# Interface edits in a nanobody designed against a Nocardioides DUF4253 protein

The starting design was a 115-residue nanobody, modelled with CDR2, CDR3 and part of its framework lying against a DUF4253 domain-containing protein from an unclassified Nocardioides. All structures and binding outcomes described here were computed, and none was measured.

Target sequence, possibly one domain of the protein: MYSKPYDEMTRLEQKMFWAVREGAMLHELPMSEVDNPGSDNEVRWPAEQPEDCAGVLLRWFDEGLVGVMTTEDERDLPSAEARRVLADHEAWSSTHSLFITDSGDAALI

Starting design: QVQLQESGGGLVQPGGSLRLSCAASGSDFSAYGYGWYRQPPGKQREWVATISTDGNTRYADSVKGRFAISRDNAKNTVYLQMNDLKPEDTAVYYCNAFLKRSRSWGQGTQVTVSS

Numbering runs sequentially along each chain and follows no antibody scheme. In CDR2, T57 and Y59 paired backbone to backbone with target N36 and V34. R58 formed salt bridges with target E22, E33 and D35, and T50 hydrogen-bonded to the same E22. In CDR3, K100 and R101 paired with target D105 and D76, while R103 lay against target M69 and E74. Framework residues Y37, Q44, R45 and W47 covered a patch around target M25, H27 and E28. Each design was made from, and compared with, the best one so far, called the template.

## 1. R103K

The CDR3 edit R103K left the predicted hold on the target tighter than in the starting design. Arginine had rested against target M69 and E74 and hydrogen-bonded to the backbone of L98. Lysine stayed beside M69 but bonded to the backbone of target G23 instead. Its compact charged tip may have suited this site better than the broad guanidinium group. This design became the template.

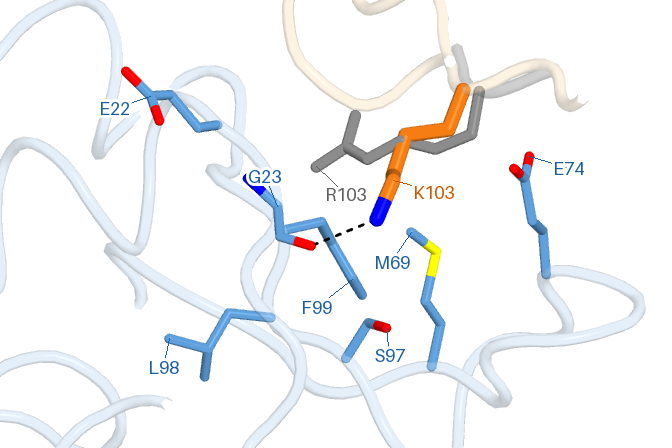
R103K near target G23, M69, E74 and L98, with the old side chain in gray, the new one in orange and target residues in blue. In every panel, a dashed line is a polar contact in that particular model; the description keeps to bonds found in a majority of the models.

## 2. R58K and K100R

R58K in CDR2 and K100R in CDR3 yielded a binder predicted to grip far less firmly than the template. K58 kept the salt bridge to target E22 but not those to E33 and D35, and binder T50 lost its hydrogen bond to E22. R100 added a salt bridge to target D102 alongside D105. The losses around position 58 were the likelier cause, since lysine cannot span several carboxylates as arginine can, but the edits were not separated.

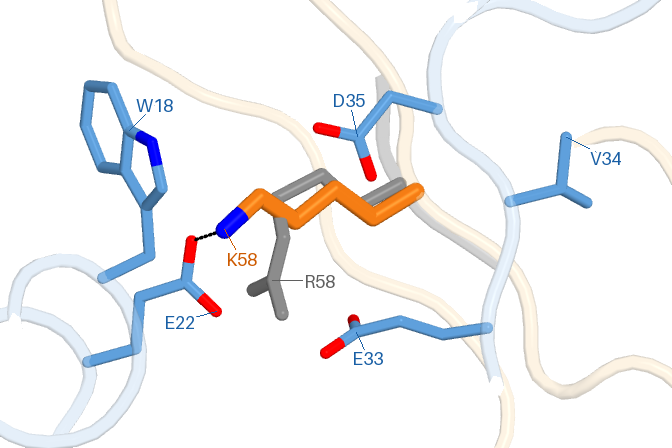
R58K beside target E22, E33 and D35.

## 3. R58S

For R58S alone, the computed verdict on binding was strongly unfavorable, and the binder could not be placed reliably on the target. Serine is short and neutral, so it presumably left target E22, E33 and D35 without the positive partner they had shared.

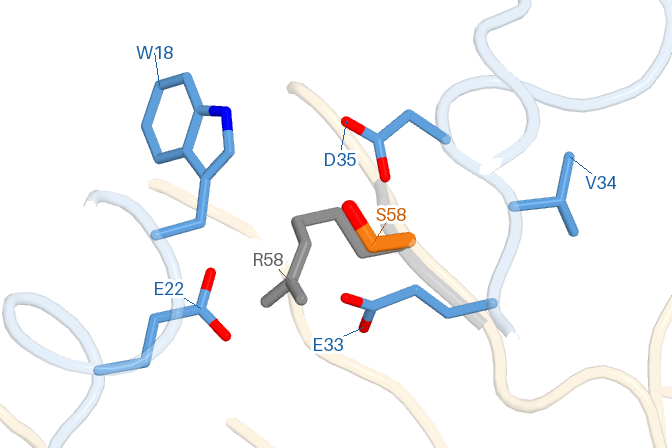
R58S, overlaid on the template's pose, near target E22, E33 and D35.

## 4. R58Y and S104T

With R58Y and the CDR3 edit S104T applied, predicted binding was greatly reduced, and no dependable binding mode emerged. Binder S104 had only grazed target E74, whereas R58 had been salt-bridged to the acidic cluster. This pointed to the loss of arginine, although the pair alone could not establish it.

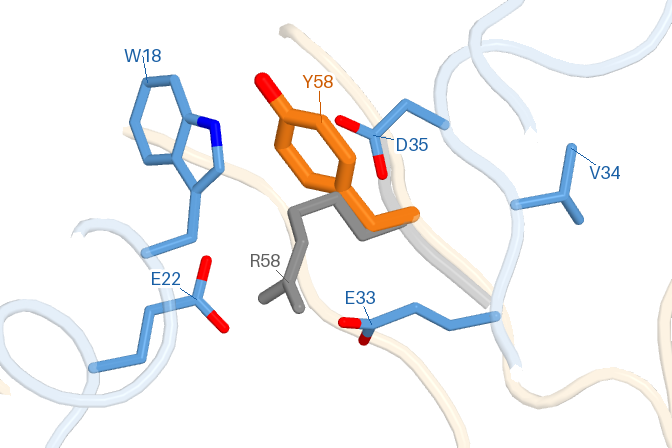
R58Y, superposed on the template's pose, with target W18, E22, E33 and D35.

## 5. R58I and Y59H

R58I and Y59H left the modelled hold much looser, with the binder's position uncertain. Isoleucine offered only hydrocarbon in place of the charge facing the target's carboxylates. Histidine replaced a tyrosine that had leaned on target P37 and paired through its backbone with V34. Either edit could have contributed.

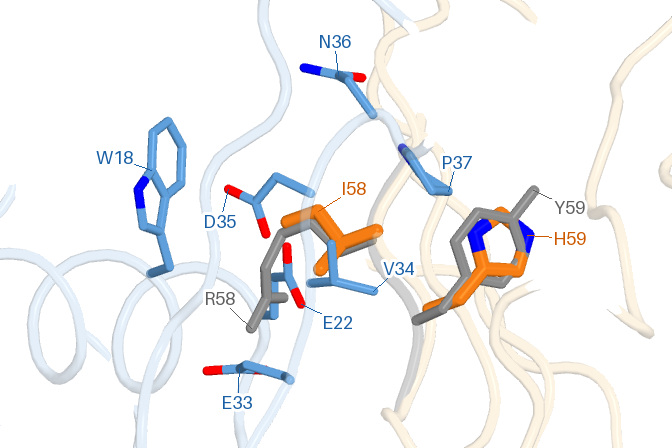
R58I and Y59H, placed on the template's pose, along target E22 and E33 to P37.

## 6. T50A and R101Q

T50A in CDR2 and R101Q in CDR3 gave a binder expected to grip far more weakly, and its placement was unresolved. Alanine lacks the hydroxyl that had bonded to target E22. Glutamine lacks the charge with which R101, lying against target F99, had paired with D76. Separate acidic sites thus lost their partners together, and the share of each was unknown.

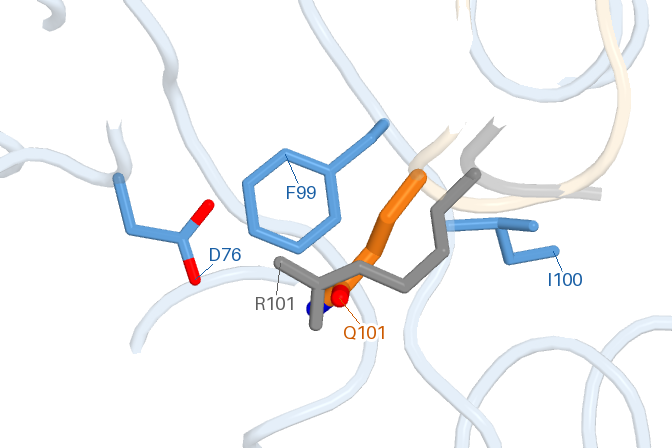
R101Q near target D76, F99 and I100.

## 7. R58Y

The predicted verdict on R58Y by itself was strongly unfavorable, again without a trustworthy pose. This edit was therefore enough to account for design 4. Tyrosine offers bulk and a hydrogen-bond donor, but these apparently could not replace a positive charge among target E22, E33 and D35.

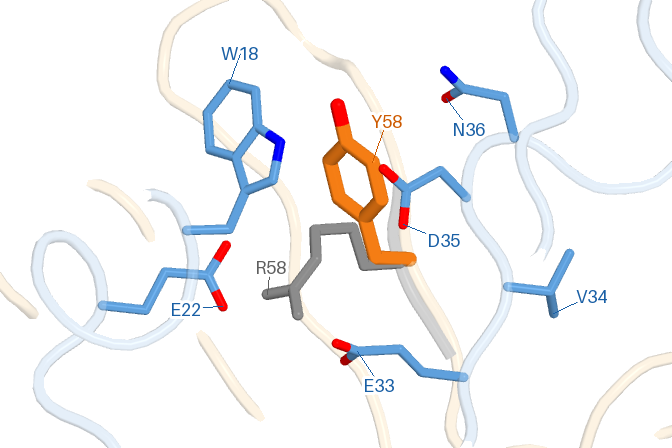
R58Y, laid over the template's pose, facing target E22, E33 and D35.

## 8. T57E and Y59N

With T57E and Y59N in CDR2, computed binding fell sharply. The backbone bonds to target N36 and V34 persisted, as did the contact between binder position 59 and target P37, so the contacts did not explain the fall. An added negative charge near this acidic surface was one possible cause.

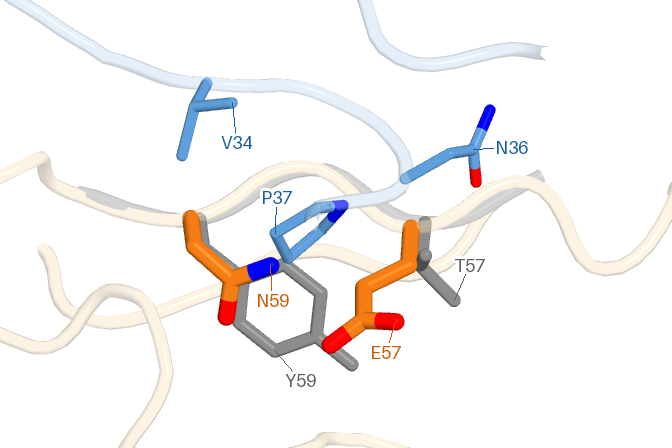
T57E and Y59N alongside target V34, N36 and P37.

## 9. N56H, Y59M and K103S

N56H and Y59M in CDR2, together with K103S, left the predicted hold far looser. Where N56 had touched target N36, histidine lay against W18 and D35 and hydrogen-bonded to D35 and N36. M59 kept the tyrosine's contacts, and binder D61 gained a salt bridge to target R44. S103 gave up target G23 and M69 for hydrogen bonds to E74. Losing the lysine may have outweighed the gains, but no edit was isolated.

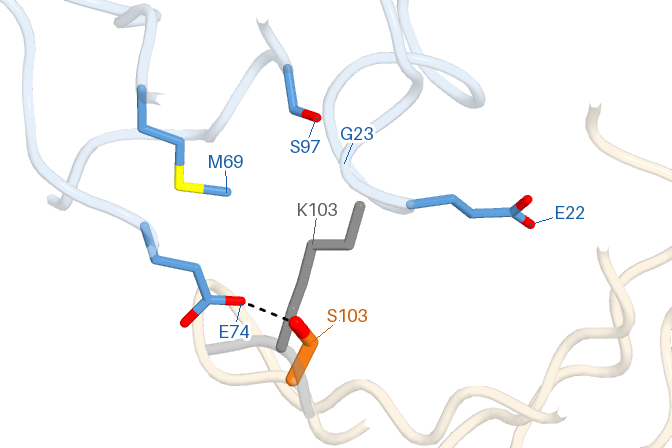
K103S among target G23, M69 and E74.

## 10. N56L and R58K

N56L and R58K produced a binder with a much weaker predicted grip and no well-defined position on the target. Leucine put a nonpolar group where asparagine had met target N36. As in design 2, lysine replaced the arginine bridging target E22, E33 and D35, which suggested that positive charge alone was insufficient there.

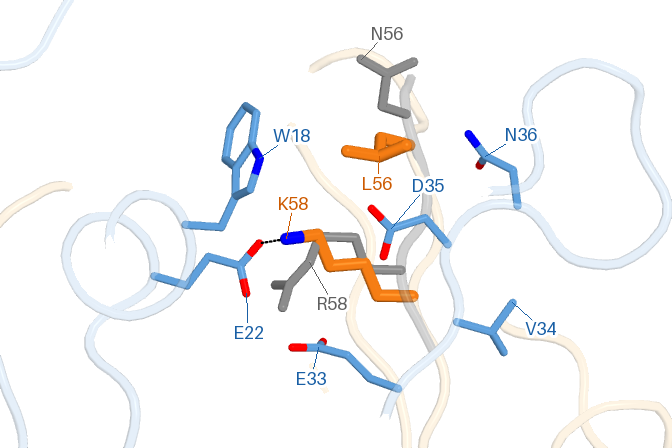
N56L and R58K near target W18, E22, E33, D35 and N36.

## 11. T57R and S102H

For T57R in CDR2 and S102H in CDR3, the computed verdict was favorable. R57 made the same backbone bonds to target N36 as threonine had, and neither residue at binder position 102 touched the target consistently. No new contact explained the gain, though extra positive charge may have complemented the acidic target. Both edits entered the template.

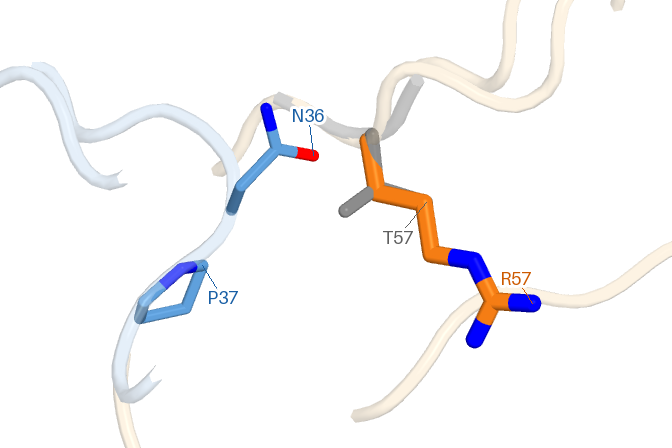
T57R next to target N36 and P37.

## 12. S52T, N56Y and Y59G

With S52T, N56Y and Y59G applied in CDR2, predicted binding was enhanced. T52 reached target W18, which serine had not steadily contacted. Y56 exchanged asparagine's hydrogen bond to target N36 for one to D35 and lay against W18, D35 and N36. Binder R58 also came to rest on W18. G59 lost the contact with target P37 but kept the backbone pairing with V34. Closer enclosure of the tryptophan plausibly helped, although no single edit could be credited. All three were carried forward.

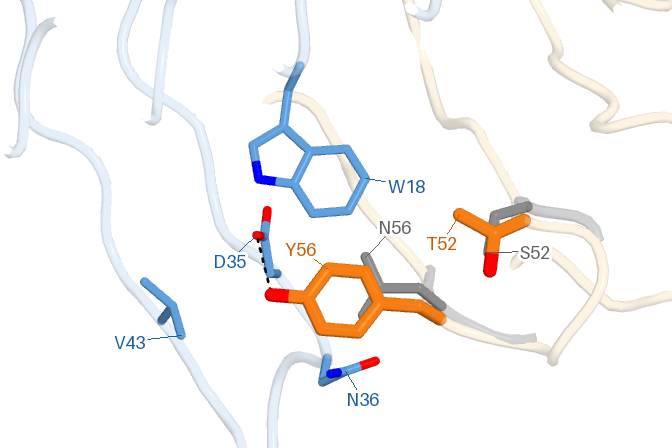
N56Y and S52T beside target W18, D35 and N36.

## 13. Y56R, G59S and R101T

Y56R, G59S and R101T left the expected hold much looser, and the model could not settle on a pose. The edits removed the ring lying against target W18 and D35, added a side chain at the pairing with V34, and took away the charge facing D76. Their effects could not be disentangled.

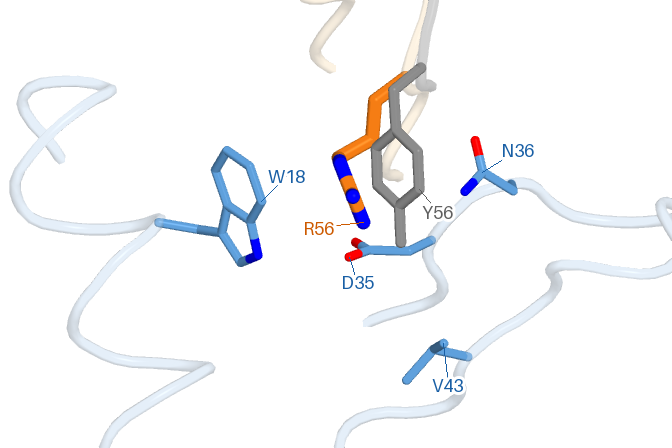
Y56R near target W18, D35 and N36.

## 14. T52M, Y56R and R58S

T52M, Y56R and R58S yielded a binder modelled as gripping far less firmly. M52 and R56 still touched target W18, but R56 lost the tyrosine's contacts with D35 and N36. S58 merely lay against target D35, without any salt bridge, and binder D61 lost its backbone pairing with target S32. An arginine at position 56 evidently did not stand in for the one at 58.

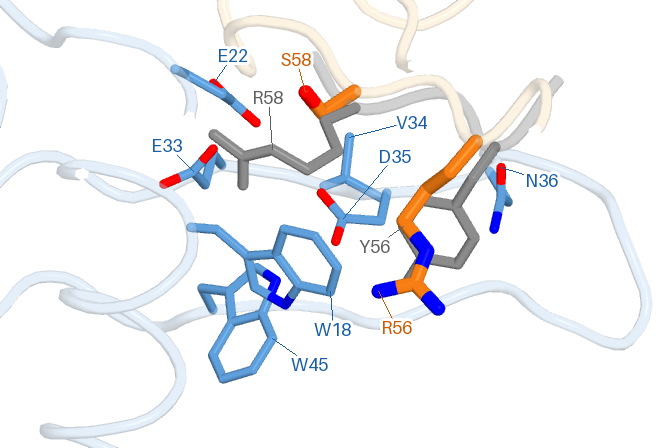
R58S and Y56R with target W18, E22, E33, D35 and N36.

## 15. Y56F

The predicted verdict on Y56F was strongly unfavorable. Phenylalanine preserved the ring contacts with target W18, D35 and N36 but lost the hydrogen bond to D35. Because the edit removed only a hydroxyl, that bond was probably important, perhaps because it compensated the carboxylate for being shielded from water by the ring.

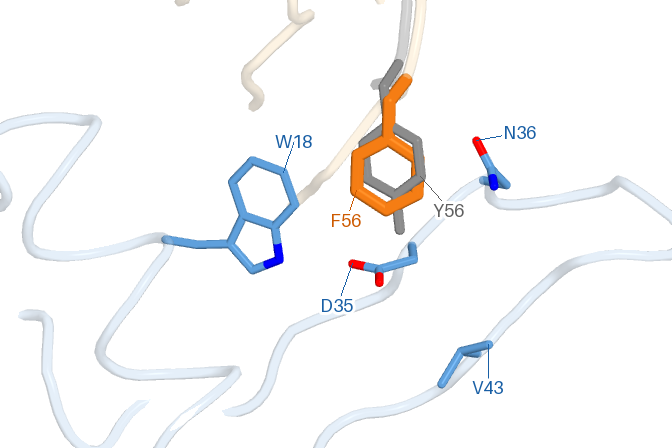
Y56F against target W18, D35 and N36.

## 16. R57T, R101M and K103L

With R57T, R101M and K103L, modelled binding was greatly reduced. T57 retained backbone pairing with target N36 but lost a further bond to it. M101 still lay against target F99 without the salt bridge to D76. L103 touched target M69 but could not reproduce lysine's hydrogen bonds, which in this template went to S97 and the G23 backbone. The combined loss of positive charges and polar bonds was a plausible cause, and a new salt bridge from binder K100 to target D102 did not offset it.

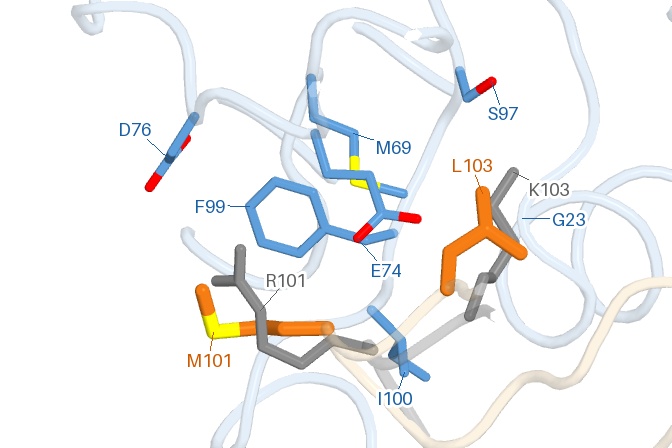
K103L and R101M near target G23, M69, D76, S97 and F99.

## 17. R57Y and S104K

R57Y and S104K left the predicted hold far looser. Y57 kept the backbone bonds to target N36, added side-chain contact with N36 and P37, and hydrogen-bonded to the P37 backbone. K104, like serine, only brushed target E74. The contacts, which grew richer, did not account for the result.

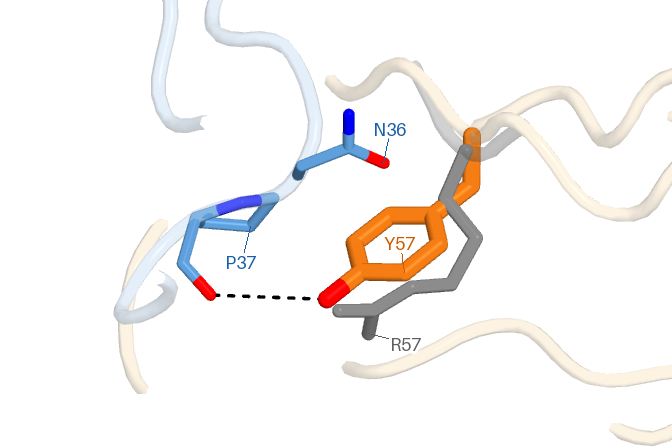
R57Y beside target N36 and P37.

## The final design and what the target wants

Design 12 was the best overall, carrying S52T, N56Y, T57R, Y59G, S102H and R103K. It was predicted to bind far better than the starting design, and its interface was modelled with confidence.

Final sequence: QVQLQESGGGLVQPGGSLRLSCAASGSDFSAYGYGWYRQPPGKQREWVATITTDGYRRGADSVKGRFAISRDNAKNTVYLQMNDLKPEDTAVYYCNAFLKRHKSWGQGTQVTVSS

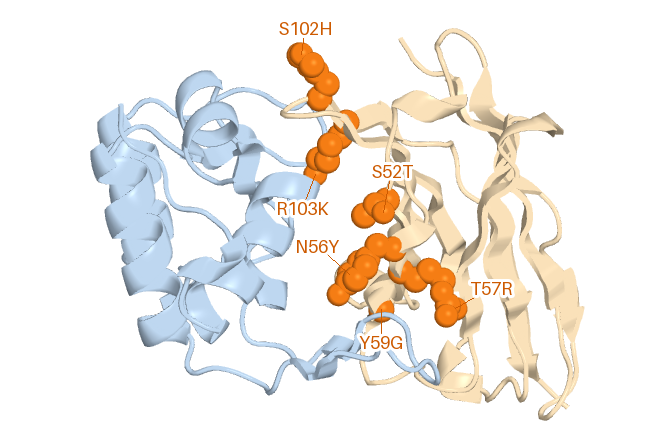
The whole final complex, with the target in pale blue, the binder in pale orange and side chains that differ from the start as orange spheres.

The predictions favored a binder that met this acidic surface with precisely placed positive charges and hydrogen-bond donors. Single edits supported arginine at binder position 58, facing target E22, E33 and D35; tyrosine at 56, with its ring on target W18 and its hydroxyl on D35; and lysine over arginine at 103, near target G23 and S97.

Evidence from combined edits was less direct. It favored keeping binder T50 at target E22, T52 at W18 and R101 at D76. Positions 57 and 59 paired with target N36 and V34 through the backbone, and the best design had arginine and glycine there. The framework contacts were never edited, so their importance remained untested.

The predictions argued against replacing R58, removing the hydroxyl of Y56 or stripping positive charge from CDR3. They also gave no support to adding contacts for their own sake, since several designs gained new ones and were still predicted to bind far less well.